Engineer: A binder for this four helix bundle protein from Candidatus Wirthbacteria must cover hydrophobic side chains while satisfying the charges and exposed backbone around them.

The target is: MSYPQFEDLKVWQKARELTVATATVLVSCVDDRIRDQLQRDSLTILNNIAKGYERKGSHEFDRFLYIARGYCGEYKSTLYVAEDLRCISVEQRTALYETCTDIAKMLSGLIKHLKEDHAGPAPEVKVVEASAA

The starting minibinder is: MPEFLSPEELNRLVDQLGDIIADHPGDYYLIVLRRLEEGEATPEQREYARRVQRQFRAAARRAR

Backbone model:
């Protein structure tokens, strides 16, 4: 039986596809800030999945997956601005948005099962933003 | 016959058949498989992995 690696995760593979598609689609975008933000967001999604997988304990992995899901939201929000500035077409925005949505759904499903692994008293509801800039 | 699907077999079946486990994504199966390889899976996680294997193998037989 082969030992599972993060490369075997479908959600990681899909995030890798998003990263490559982002770089490819935005090669012609003259707006450095929008291009750079989308590229950073897609890499951040990808790398939080990989980092979370490499951490010991199921309690750590879901935290990184939550961070990745947040960046899916940022990525999708930024796509509308890229379309408004004509860095991408409506067809390109739609395709990238759909791919990112699929990733977010996969992250949510995985988070659900990881939380069930350590089910117990309800966790505290207080939310601390991890990426306050 | 191996007791559990390998990562390669799972991914091939998901590509061919879609992820047929509505309540448990195939990526969660891989996390459980890693726990099994490390000797850290619970009995419930072991049974989950066997159920996933049976579901994919049954679906593969029906698709033929």
């Amino acid at each position: 039986m082969s030992y599972p690696q993060f490369e075997d995760l479908k959600v990681w593979q899909k995030a890798r596809e998003l990263t490559v598609a982002t770089a490819t689609v935005l090669v012609s975008c003259v707006d450095d800030r929008i291009r750079d933000q989308l590229q950073r967001d897609s890499l951040t999604i990808l790398n939080n999945i990989a980092k979370g997988y490499e951490r010991k304990g199921s309690h750590e992995f879901d935290r990184f997956l939550y961070i990745a899901r947040g960046y899916c939201g940022e990525y999708k929000s930024t796509l509308y601005v890229a379309e408004d500035l004509r860095c991408i077409s409506v067809e390109q925005r739609t395709a990238l948005y759909e791919t990112c949505t699929d990733i977010a759904k996969m992250l949510s499903g995985l988070i659900k099962h990881l939380k069930e692994d350590h089910a117990g008293p309800a966790p505290e509801v207080k939310v601390v933003e991890a990426s306050a800039a | 016959m191996p007791e559990f699907l390998s990562p390669e077999e799972l991914n091939r079946l998901v590509d061919q058949l879609g992820d047929i486990i509505a309540d448990h994504p195939g990526d969660y199966y891989l996390i459980v498989l890693r726990r099994l390889e490390e000797g850290e899976a619970t009995p419930e996680q072991r049974e989950y992995a066997r159920r996933v294997q049976r579901q994919f193998r049954a679906a593969a037989r029906r698709a033929r």

Analyst: Every structure and binding outcome here is computed, not measured. Initially, binder helix 1 meets target D8 and K10, while helix 2 runs from target H113 and L110 across to Y3.

Engineer: The first mutant is R34→V/E37→Q, in helix 2. Both original residues touch target Y3, and R34 also meets P4 and hydrogen-bonds to the Y53 backbone. Does this strengthen predicted binding?

Analyst: No, predicted binding gets weaker. The pose shifts, and Q37 bonds to the target's S2 backbone. V34 keeps target Y3 and P4 but cannot donate a side-chain hydrogen bond to Y53, which may explain the loss.

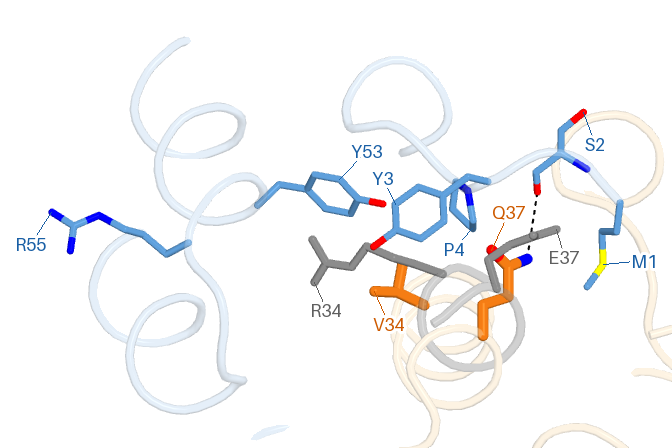
R34→V/E37→Q, with old side chains gray, new ones orange and target residues, including Y3, P4 and Y53, blue. Dashes in these pictures mark polar contacts in a single prediction; the description keeps to bonds found in a majority of the models.

Engineer: Is P25→T/A63→R a downgrade from the starting design? P25, in helix 2, rests against target H113, while A63, near the binder's end, has no lasting contact.

Analyst: No, a large predicted upgrade, and it becomes the running best. T25 only grazes target H113, K126 and V127, and R63 stays free, but a shifted pose brings binder I20 against target D102, K105 and M106. Removing proline may let helix 2 settle differently, though neither mutation is isolated.

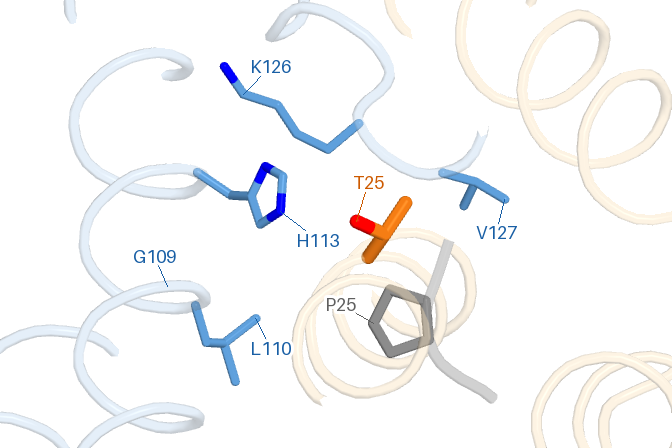
P25→T beside target H113, K126 and V127.

Engineer: Is I21→E/H24→I/I31→V/E38→D, all in helix 2, expected to give the target a stronger partner? I21 touches target K126, and H24 covers M106, G109 and L110 while bonding to H113. I31 meets target F61, L110 and L114, and E38 bonds to Y3 and pairs with K56.

Analyst: Yes, a stronger predicted partner, so all four carry forward. E21 disengages, I24 keeps target M106 and G109, V31 keeps F61, and D38 keeps the Y3 bond. Isoleucine may suit the nonpolar methionine, but these reduced contacts do not explain the gain.

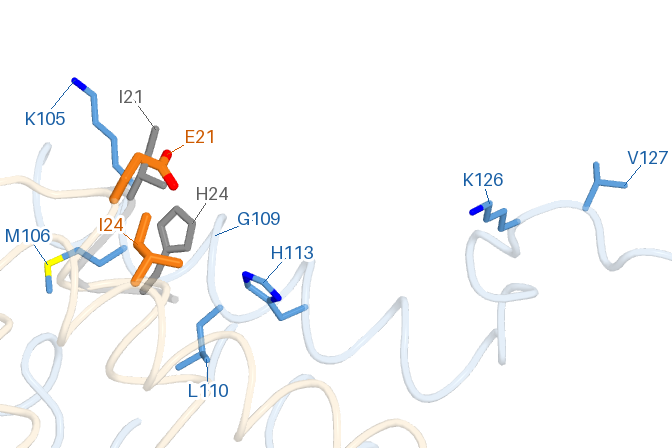
H24→I/I21→E near target M106, G109 and K126.

Engineer: Does D23→I/I24→A make this a weaker binder, as modelled? In helix 2, D23 lies against target K10 and M106, and I24 against M106 and G109.

Analyst: Not weaker, just equivalent in the prediction, so the running best stands. I23 keeps both neighbours, A24 reaches only target G109, and binder Q45 gains a bond to target D117. Gains elsewhere may offset the smaller side chain.

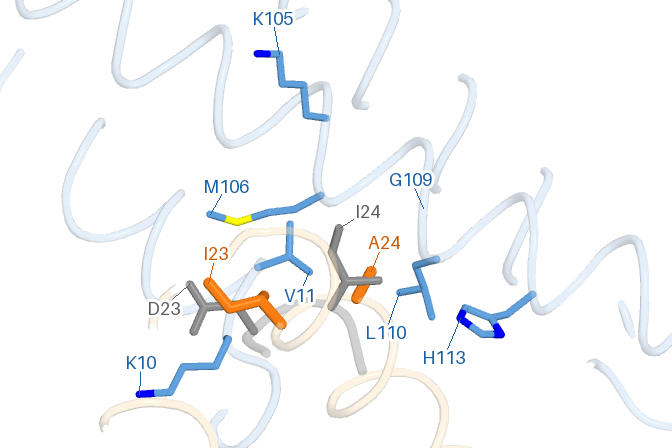
D23→I/I24→A near target K10, M106 and G109.

Engineer: Is it true that V14→P/D38→N is predicted to bind more poorly than the running best? V14, in helix 1, touches target K10, and D38 bonds to target Y3.

Analyst: Yes, predicted binding is far poorer. N38 preserves its bond, but P14 loses contact, binder N11 loses its bond to the target's D8 backbone, and binder D15 loses its salt bridge to K10. Proline, lacking a backbone NH, probably distorts helix 1.

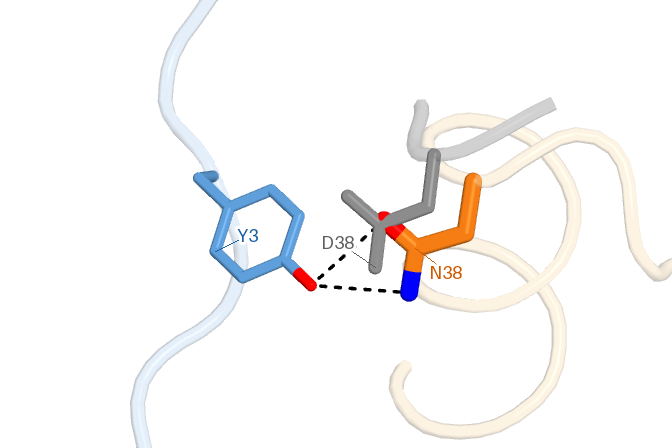
D38→N beside target Y3.

Engineer: Does S6→R/I24→L/L33→I/Y48→Q strengthen modelled binding? Loop residue S6 grazes target S2, I24 covers M106 and G109, L33 meets P4, and Y48, in helix 3, brushes H113.

Analyst: No, computed binding gets far weaker. The mutant cannot be placed reliably on the target, so no contacts reveal which mutation is responsible.

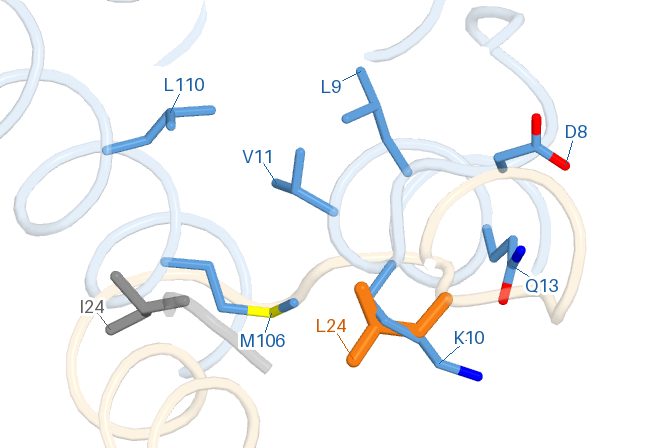
I24→L overlaid on the earlier pose, near target K10, M106 and L110.

Engineer: Should Y48→W/V52→A/Q55→E count as a downgrade? All sit in helix 3, where Y48 brushes target H113 and the others make no consistent contact.

Analyst: No, a predicted upgrade, and the new running best. W48 bonds to the target's P123 backbone and lies against P123 and V125. A52 meets target V125, and E55 meets V125 and V127. Binder E21 now touches target K126 and V127, and binder A22 pairs backbones with V127. Tryptophan offers a broad ring and an NH donor, and alanine may leave room for this target tail, but the three mutations share the credit.

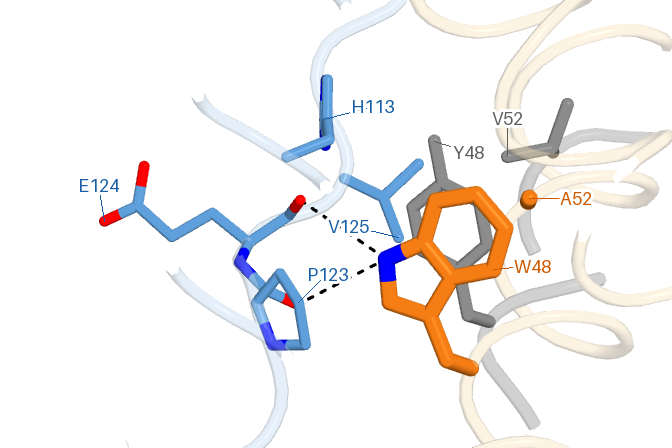
Y48→W/V52→A beside target P123 and V125.

Engineer: Is N11→Q/I24→A/D27→E/W48→Y predicted to make a stronger partner? Three of the original residues bond to target backbone: N11 at D8, D27 at K10 and V11, and W48 at P123. I24 covers target M106 and G109.

Analyst: No, a far weaker one, as modelled. E27 keeps its bonds, but Q11 and Y48 lose theirs, and binder A24 and I20 both leave target M106. Since A24 is tolerated in an earlier mutant, accumulated losses are the likelier cause.

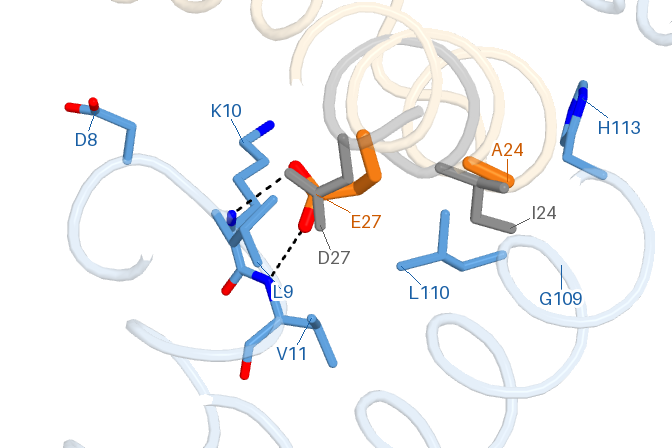
D27→E/I24→A near target K10, V11 and G109.

Engineer: Is P7→A/R35→K expected to weaken the binder? P7, in helix 1, touches target S2, P4 and D8, while R35, in helix 2, forms a salt bridge with target D117.

Analyst: Not weaker, just equivalent by prediction, and it is not kept. A7 retains only target D8, and K35 merely skims target S58. That salt bridge appears dispensable, perhaps because water competes for exposed charges.

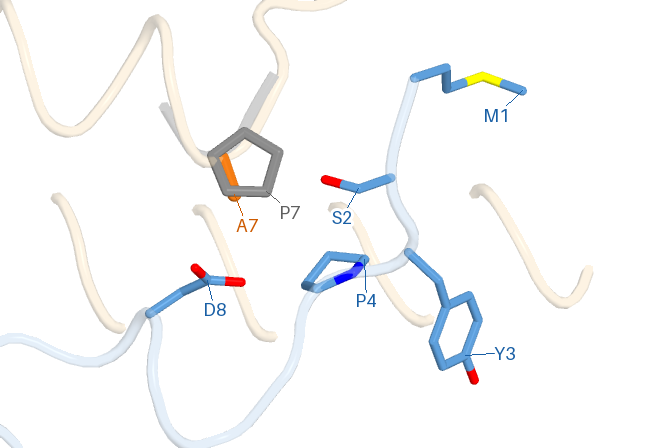
P7→A near target S2, P4 and D8.

Engineer: Is D27→W/Y28→Q/R64→M predicted to bind more poorly? In helix 2, D27 bonds to the target's K10 and V11 backbone, while Y28 lies along L110, H113 and L114 and bonds to D117. The binder's terminal R64 is free.

Analyst: Yes, it is expected to bind far more poorly, and no dependable arrangement emerges. Tryptophan cannot accept hydrogen bonds as aspartate does, and glutamine lacks tyrosine's aromatic face, so either could undermine the interface.

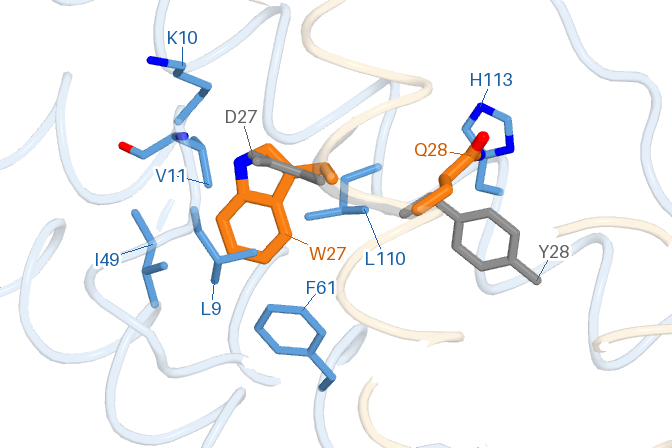
D27→W/Y28→Q overlaid on the earlier pose, near target K10, V11, L110 and H113.

Engineer: Does D27→G/E55→L/F56→E strengthen computed binding? Besides its backbone bonds, D27 touches target L9 and L110. In helix 3, E55 meets target V125 and V127, and F56 meets V127.

Analyst: No, predicted binding falls sharply, leaving the placement uncertain. Glycine removes the carboxylate and tends to loosen helices, while E56 puts charge where a ring meets valine in the running best. Either might be responsible.

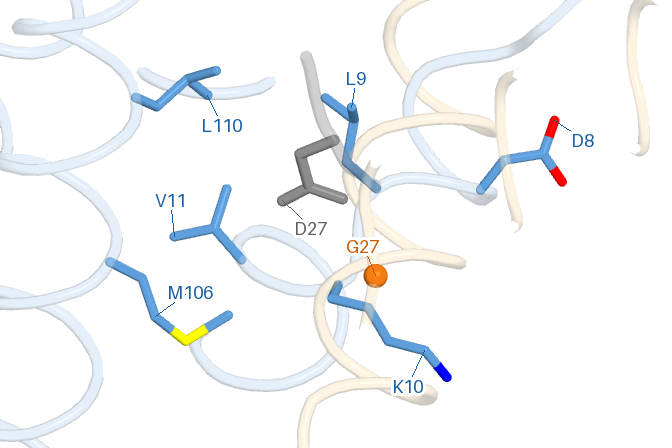
D27→G overlaid on the earlier pose, near target L9, K10 and V11.

Engineer: Is P7→A/I24→T/A52→V a downgrade? P7 touches target S2, P4 and D8, I24 covers M106 and G109, and A52 meets V125.

Analyst: Yes, a predicted downgrade. A7 keeps only target D8, T24 trades M106 for L110, and V52 loses V125. A7 is tolerated alongside K35, so suspicion falls on polarity at binder position 24 or bulk at 52.

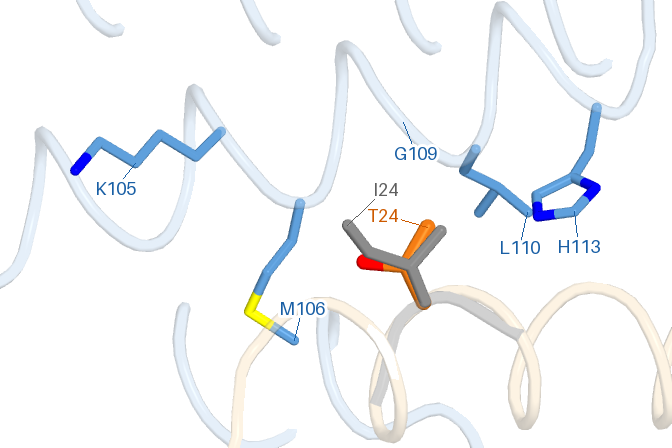
I24→T beside target M106, G109 and L110.

Engineer: Is L17→Y/D19→Y/E37→A/E55→K expected to give the target a stronger partner? L17, in helix 1, grazes target V128, which loop residue D19 also touches. E37 meets target Y3, and E55 meets V125 and V127.

Analyst: No, a much weaker one is predicted. The pose moves, none of the new residues holds a contact, and binder E21 leaves the target's tail. Two added rings may disturb that tail's seating, but the mutations cannot be separated.

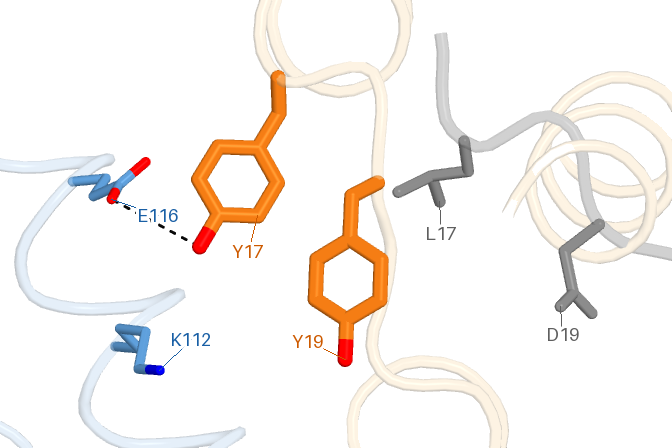
D19→Y/L17→Y near target K112 and E116, with the old binder overlaid on the new pose.

Engineer: Is D19→T/I20→E/I24→T modelled as a weaker binder? D19 touches target V128, while in helix 2, I20 covers K105 and M106, and I24 covers M106 and G109.

Analyst: Yes, far weaker in the prediction, with no trustworthy bound structure. Making both isoleucines polar plausibly strips the hydrophobic cover from target M106.

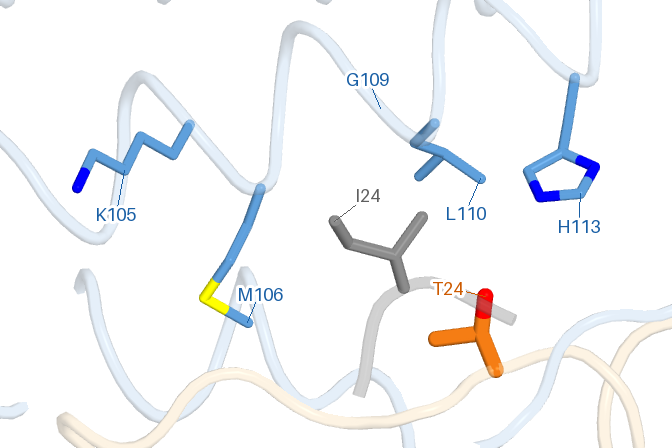
I24→T overlaid on the earlier pose, near target K105, M106 and G109.

Engineer: Is it true that E8→L/R34→M/A52→L/A59→L is expected to bind more poorly? E8, in helix 1, is free. R34 touches target Y3, P4, Y53 and K56 and bonds to the Y53 backbone. In helix 3, A52 meets target V125 and A59 skims V127.

Analyst: Yes, modelled binding is poorer. M34 keeps the neighbours but loses the hydrogen bond, and none of the leucines engages the target. The missing donor and crowding at binder position 52 are both plausible causes, consistent with the valine mutations at those positions.

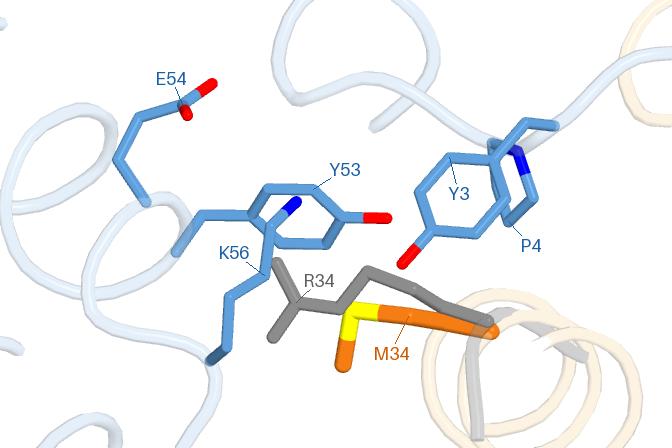
R34→M among target Y3, P4, Y53 and K56.

Engineer: Is D19→N/R62→N expected to strengthen binding? D19 rests on target V128, and R62, in helix 3, has no regular partner.

Analyst: No, predicted binding stays about the same, and the running best stands. N19 moves to target E129, and N62 stays free. Binder E21 leaves the tail and A22 loses its backbone bond to target V127, so those contacts seem optional.

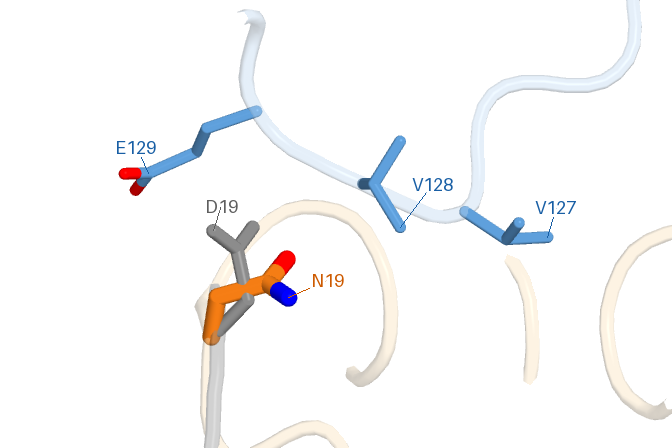
D19→N beside target V127, V128 and E129.

Engineer: Which design is best overall?

Analyst: It combines P25→T/A63→R, I21→E/H24→I/I31→V/E38→D and Y48→W/V52→A/Q55→E. It is predicted to bind far better than the start, with a confidently modelled interface.

Its sequence is: MPEFLSPEELNRLVDQLGDIEADITGDYYLVVLRRLEDGEATPEQREWARRAQREFRAAARRRR

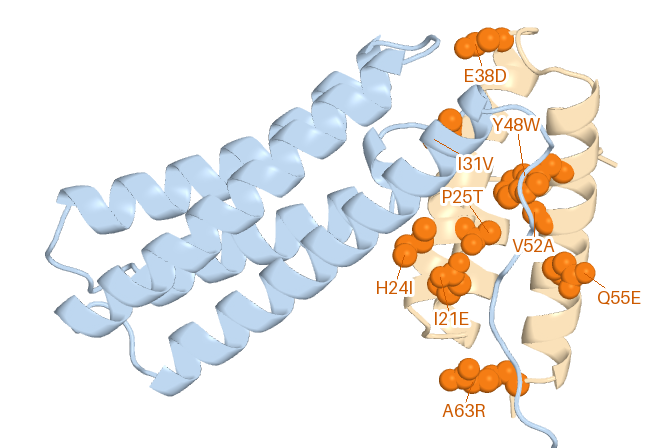
The final complex, with the target pale blue, the binder pale orange and side chains that differ from the start as orange spheres.

Engineer: What does this target want from a binder?

Analyst: Because mutations come in groups, the roles of single positions are inferences. In helix 2, the predictions favor hydrophobic I20 and I24 over target M106, threonine rather than proline at 25, and a carboxylate at 27 for the target's K10 and V11 backbone. They favor aromatic Y28 along target L110 and H113, and a long donor, R34, for the target's Y53 backbone. An intact helix 1 presents N11 and D15 to target D8 and K10. In helix 3, large W48, small A52, E55 and F56 receive the target's tail from P123 to V127.

The predictions disfavor proline within helix 1, polar residues at both 20 and 24, glycine or tryptophan at 27, a nonpolar residue at 34, and added bulk at 52.